Student: What surface does this binder cover on its target?

Tutor: The target is a response regulator from Clostridia, possibly a single domain of it. The binder, a 78-residue miniprotein, lies across a hydrophobic strand, the loop after it and the neighbouring helices, with charged residues around the rim. All structures here are predicted, and every verdict on binding is computed from them rather than measured.

Student: The target sequence is MLKTVLLIMRRASLAQGLMAKVQDAPGLQLCYEPDYANADVAIRSHLATGALLEVAEDGAQDIGFCLALCAWLREVTPHCRLMLMCPEGQAETVHRAIEAKRRGEIDDFVFYDVSLDYLAACLQSL

The starting binder is GARLIRRRISDYKELIIIYKKRIKFLIKVIKANGGKNLEENLDHVKYSQSKIAQYKRDIPIEKKRLKEEIAAGRGDDN

Backbone model:
Amino acid sequence: MLKTVLLIMRRASLAQGLMAKVQDAPGLQLCYEPDYANADVAIRSHLATGALLEVAEDGAQDIGFCLALCAWLREVTPHCRLMLMCPEGQAETVHRAIEAKRRGEIDDFVFYDVSLDYLAACLQSL
Amino acid sequence: GARLIRRRISDYKELIIIYKKRIKFLIKVIKANGGKNLEENLDHVKYSQSKIAQYKRDIPIEKKRLKEEIAAGRGDDN
Repeated sequence: MLKTVLLIMRRASLAQGLMAKVQDAPGLQLCYEPDYANADVAIRSHLATGALLEVAEDGAQDIGFCLALCAWLREVTPHCRLMLMCPEGQAETVHRAIEAKRRGEIDDFVFYDVSLDYLAACLQSL
Repeated sequence: GARLIRRRISDYKELIIIYKKRIKFLIKVIKANGGKNLEENLDHVKYSQSKIAQYKRDIPIEKKRLKEEIAAGRGDDN
């Protein structure tokens, strides 16, 4: 049974590293989508059952943007589980991620500073 | 204020839970990959343990600050 997880992130090198890490993992496929505005279309076209969204440290795709996108995805692709990847050093961002998980607005979150092995395992279990 | 202190205490408790789960997952990862990248993954375990220790030290400090705010009549202030 194939699980497809969409990588919605600005960092192409991280996405490529994750895809390489899991290329031989049975039952897990990762797809890269750098355009956050295309998230819902990409989830549907890839039949993704999970998505990892990078919360930017700076710029437009901050925690507020990503949570609004997740609210939209909950409405239009409700079967897709949602995970945020958050900057640990931003206390407000971390607080909002904790609250969002508690409220069921996202399924989980992880911090940037993790090994690729660990992140791949999180995506497998998503 | 007292509201922000309560928020920090709650977040620290949740972060301890998060890092404990991370350590558990990292141990599973180390076992599953036959010790490949062992040094890197063990460094992440050590980092996670240090974060847990940090939050465990910070919670009683924040609780003392909260108690002082309540005693001063600012228990509902931010």

We'll call the best design so far the template, and make each substitution on it. Binder I18, in the first helix, rests against F109 on the target's strand. Tell me whether I18->Y affects binding.

Tutor: It seems to: predicted binding improves, and this becomes the template. Y18 keeps the F109 contact, extends over target V110 and F111, and hydrogen bonds to the F111 backbone. Tyrosine probably suits this strand because its ring covers nonpolar surface while its hydroxyl finds a polar partner.

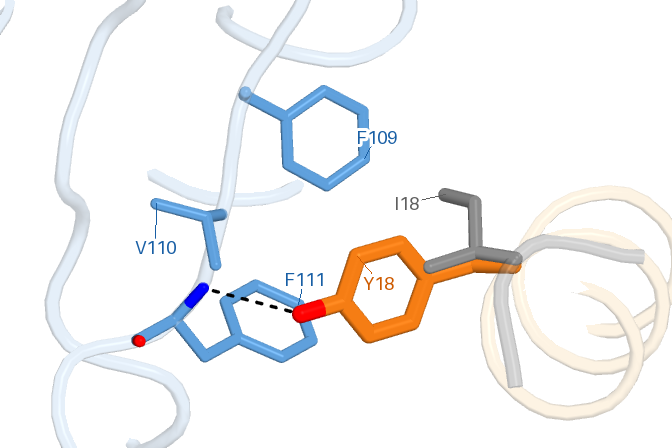
I18->Y, with the old side chain in gray, the new one in orange, and target F109, V110 and F111 in blue. The close-ups each come from a single predicted structure, whose polar contacts are dashed; the description keeps to bonds found in a majority of the models.

Student: Binder N37, in the loop between the helices, hydrogen bonds to target D117. Is the N37->K variant worth pursuing?

Tutor: No, it is predicted to bind worse, so N37 stays. The lysine forms a salt bridge with D117 but also comes near the target's positive K21. Binder E40 and N41 lose their contacts with target S115. The repulsion and those losses may outweigh the salt bridges gained here and elsewhere.

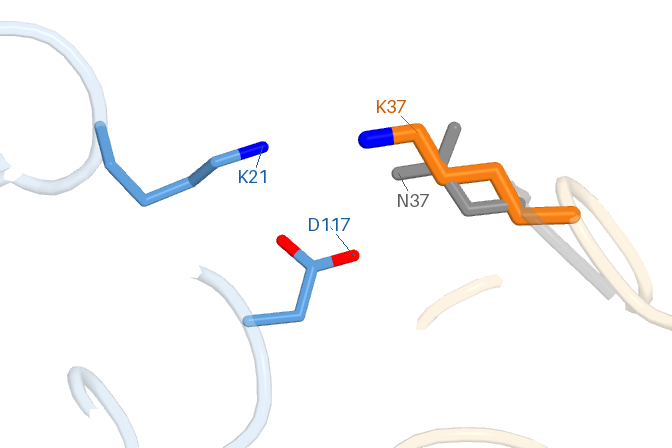
N37->K, with target K21 and D117.

Student: Back to binder Y18, which spans target F109, V110 and F111. Does Y18->N improve affinity?

Tutor: No, predicted affinity drops sharply, and the template keeps Y18. Asparagine only grazes F109, and the backbone hydrogen bond is gone. A polar group apparently achieves little here without a side chain large enough to reach and cover the strand.

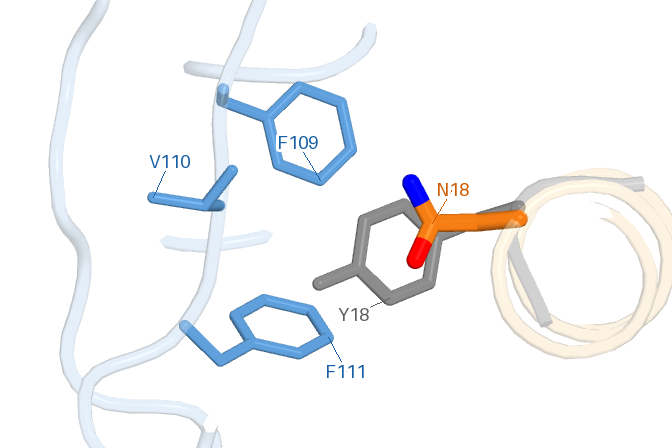
Y18->N, with target F109, V110 and F111.

Student: Binder N33, late in the first helix, hydrogen bonds to target D117. Is the interaction likely to be reinforced by N33->L?

Tutor: Yes, it is predicted to be reinforced, and L33 joins the template. Leucine lies against D117 without the hydrogen bond. Binder N37 and N41 still supply polar partners for that aspartate, so the bond may be dispensable. Leucine's greater preference for helices could also help.

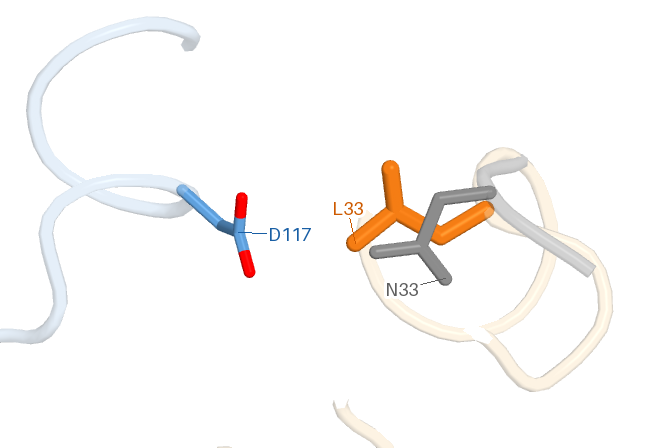
N33->L, with target D117.

Student: Binder D43, in the second helix, has no lasting contact with the target. Is complex formation favoured or disfavoured by D43->N?

Tutor: Neither; it is computed to be about the same, so D43 stays. Asparagine makes no consistent contact either, which probably explains why removing the charge matters so little.

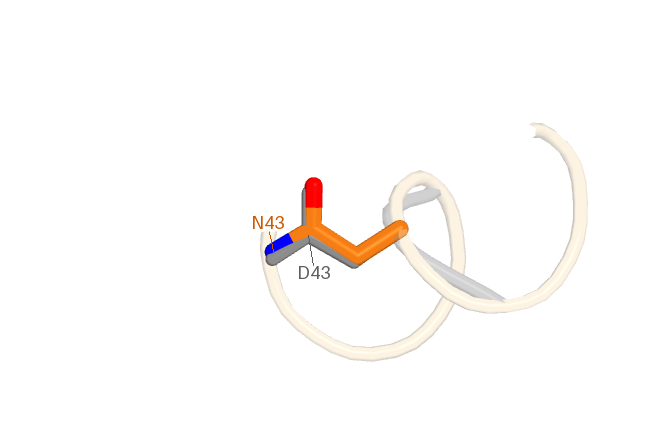
D43->N, with no target residue near enough to draw.

Student: Binder R7 forms a salt bridge with target E92 and leans on target H95. Tell me whether R7->M affects binding.

Tutor: It doesn't appear to in the predictions, and R7 is retained. Methionine gives up the salt bridge but still touches H95, while binder E40 regains contact with target S115. This suggests that the charge at position 7 is not essential.

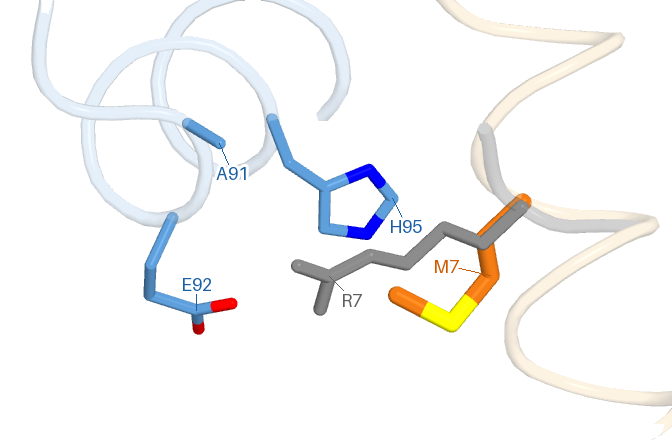
R7->M, with target A91, E92 and H95.

Student: Binder L15 nestles among target V94, I98 and F111. Is L15->E worth pursuing?

Tutor: No, it is predicted to bind far worse, so L15 stays. The binder adopts a different pose, in which E15 forms a salt bridge with target R44. Burying a carboxylate in the original hydrophobic patch would be costly, which plausibly drives the shift.

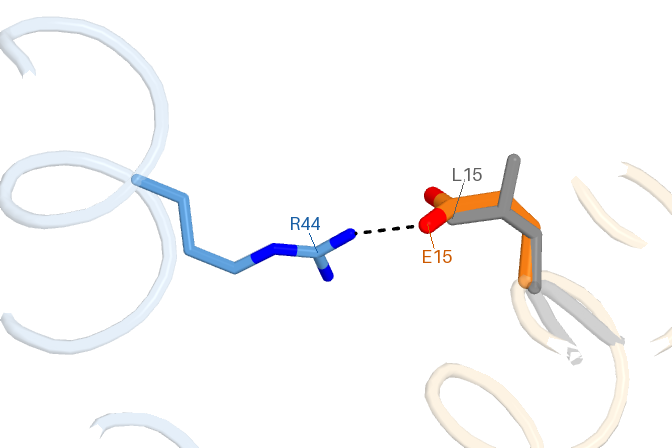
L15->E, with target R44 and the old binder laid onto the new pose.

Student: Binder D11 hydrogen bonds to target H95 and sits against both H95 and I98. Does D11->R improve affinity?

Tutor: No, modelled affinity falls steeply, and D11 remains. The pose changes in this trial too, leaving R11 without a stable target contact. A long, positive side chain may be unable to fit where the short aspartate meets H95.

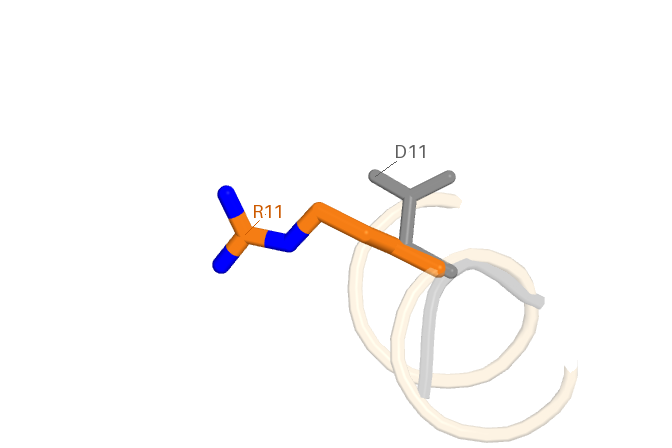
D11->R, with the old binder laid onto the new pose and no target residue near enough to draw.

Student: Binder H44, in the second helix, touches V114 and S115 in the target's loop. Is H44->Q likely to reinforce the interaction?

Tutor: No, it is expected to leave it much as it is, so the template keeps H44. Glutamine still touches V114 and trades the S115 contact for a hydrogen bond to the backbone of target D113. That may be an even exchange, and contacts gained elsewhere bring no clear benefit.

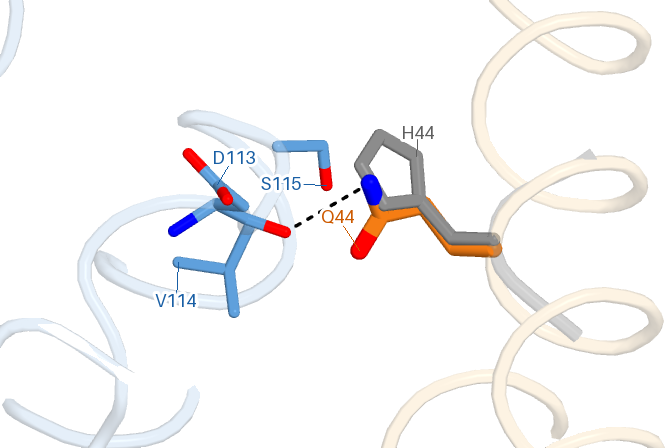
H44->Q, with target D113, V114 and S115.

Student: Take binder D11 again, hydrogen bonded to target H95 and touching I98. Does D11->L favour or disfavour complex formation?

Tutor: The prediction is that it disfavours it, so D11 stays. Leucine contacts target A91, V94 and H95, but its side chain cannot hydrogen bond. Binder L15 also loses target V94 and I98, and binder Y18 loses target V110. The new packing seems to cost both the H95 bond and the fit of neighbouring residues.

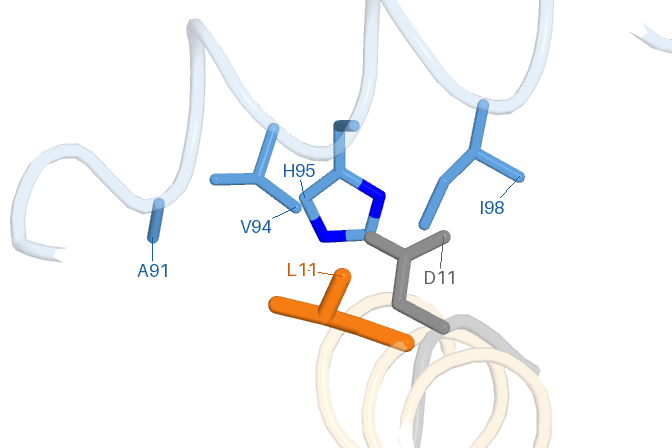
D11->L, with target A91, V94, H95 and I98.

Student: Binder R7 still pairs with target E92 and rests on H95. Tell me whether R7->H affects binding.

Tutor: It seems to: predicted binding weakens, and R7 stays. Histidine touches H95 without the salt bridge, and binder D11 now sits near target E99, another acid. Methionine loses the same bridge with no clear penalty, so that loss alone is an unlikely cause. Perhaps a long, flexible chain fits against H95 better than a short ring does.

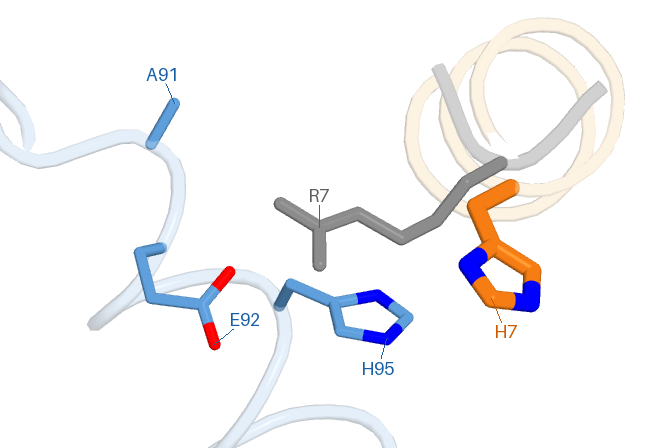
R7->H, with target A91, E92 and H95.

Student: Binder F25 lies against Y118, A121 and C122 on a target helix. Is F25->I worth pursuing?

Tutor: Yes, it is predicted to bind better, and I25 enters the template. Isoleucine touches only Y118. Elsewhere, binder K21 gains a salt bridge with target D108, and binder E40 meets target S115. Removing the bulky ring may let the binder settle more comfortably, though the local contacts alone don't explain the gain.

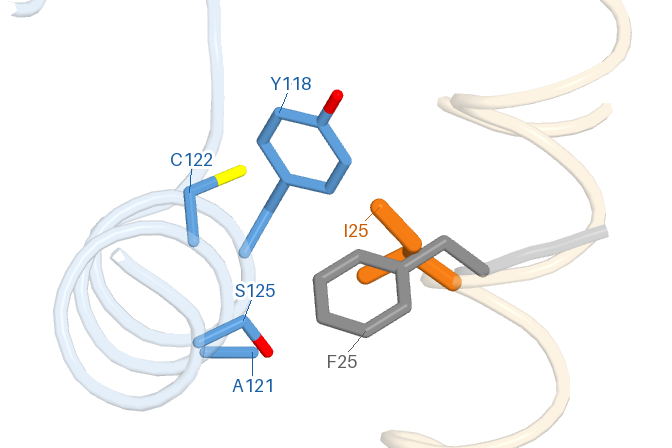
F25->I, with target Y118, A121, C122 and S125.

Student: Binder H44 remains against target V114 and S115. Does H44->K improve affinity?

Tutor: No, computed affinity is about steady, and H44 is kept. Lysine retains V114 and forms a salt bridge with target D113. Such a bridge may only just repay the cost of drawing its charges away from water.

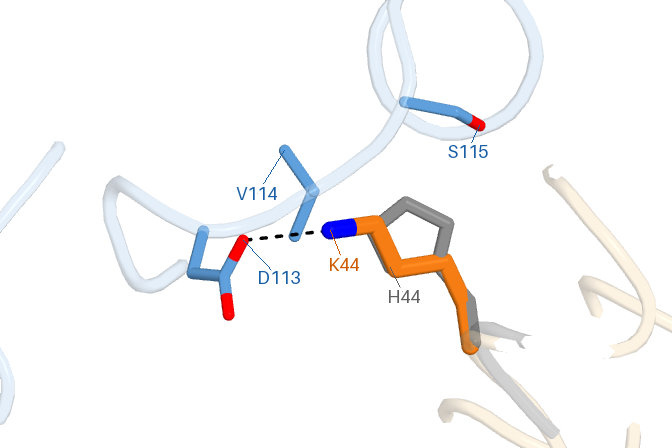
H44->K, with target D113, V114 and S115.

Student: Binder I25 contacts target Y118. Is the interaction likely to be reinforced by I25->A?

Tutor: No, the predicted interaction is essentially unchanged, so I25 stays. Alanine still reaches Y118, although binder K21 loses its bridge to target D108. That argues against the bridge explaining isoleucine's advantage over phenylalanine, and fits the idea that shedding the ring is what helps.

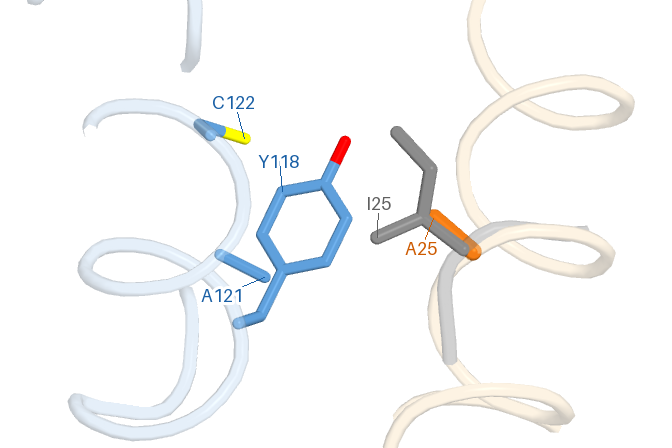
I25->A, with target Y118, A121 and C122.

Student: Binder D11 holds its hydrogen bond to target H95 and touches I98, but lies near the target's negative E99. Is complex formation favoured or disfavoured by D11->G?

Tutor: Disfavoured, according to the prediction, and D11 remains. Glycine merely brushes I98, and a new hydrogen bond from binder S10 to target R102 doesn't compensate. Every replacement tried here loses the H95 hydrogen bond, which suggests it is worth the nearby repulsion. Glycine may also loosen the helix.

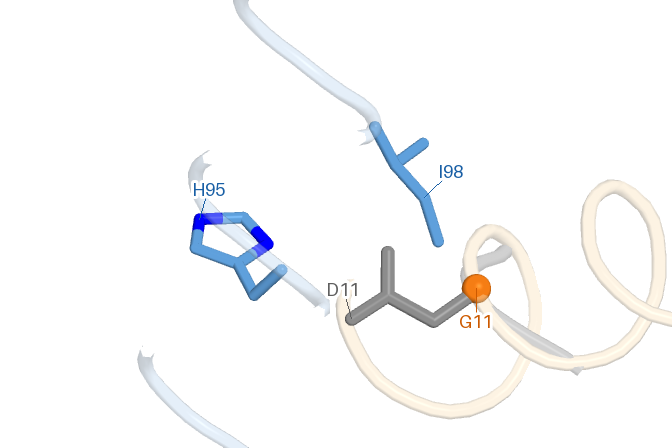
D11->G, with target H95 and I98.

Student: Binder R22 hydrogen bonds to the backbone of target D113 and lies along target Y118. Tell me whether R22->Q affects binding.

Tutor: It doesn't appear to; modelled binding is much the same, and R22 stays. Glutamine keeps the Y118 contact without the backbone bond, while binder H44 picks up a contact with D113. The bond seems dispensable, or else the new contact offsets its loss.

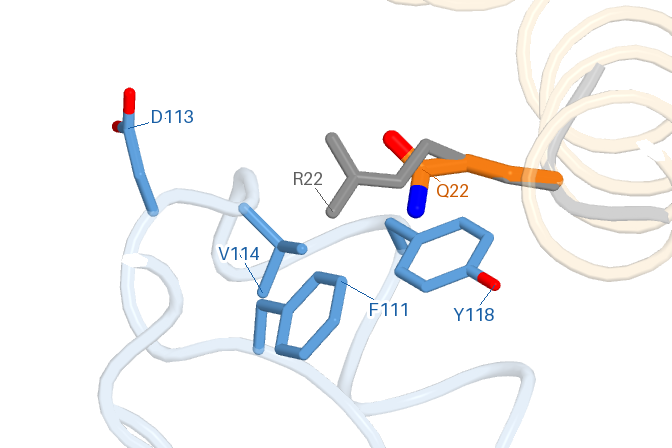
R22->Q, with target F111, D113, V114 and Y118.

Student: Which design comes out best overall?

Tutor: The template carrying I18->Y, N33->L and F25->I. It is predicted to bind far better than the start, and its interface is modelled with confidence. Its sequence is GARLIRRRISDYKELIIYYKKRIKILIKVIKALGGKNLEENLDHVKYSQSKIAQYKRDIPIEKKRLKEEIAAGRGDDN

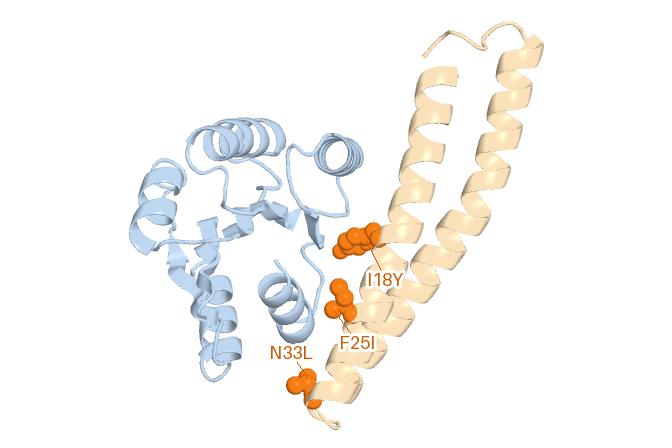
The final complex, with the target in pale blue, the binder in pale orange and the side chains that differ from the start as orange spheres.

Student: So what does this target want from a binder?

Tutor: The predictions favour an interface anchored by binder positions 11, 15 and 18. That means aspartate at 11 to hydrogen bond with target H95, a hydrophobic leucine at 15 against V94, I98 and F111, and tyrosine at 18 to cover the strand and bond to its backbone. Further along, they favour a modest nonpolar residue at 25 facing target Y118, with leucine at 33 and asparagine at 37 beside target D117. Position 7 does best with a long, flexible side chain, while 22, 43 and 44 tolerate the polar substitutions tried.

Above all, they argue against glutamate at 15, arginine at 11 and a small polar residue at 18. Leucine or glycine at 11, histidine at 7, phenylalanine at 25 and lysine at 37 also fare worse. An added salt bridge is no guarantee of better predicted binding here, so protect the hydrophobic centre and its hydrogen bonds first.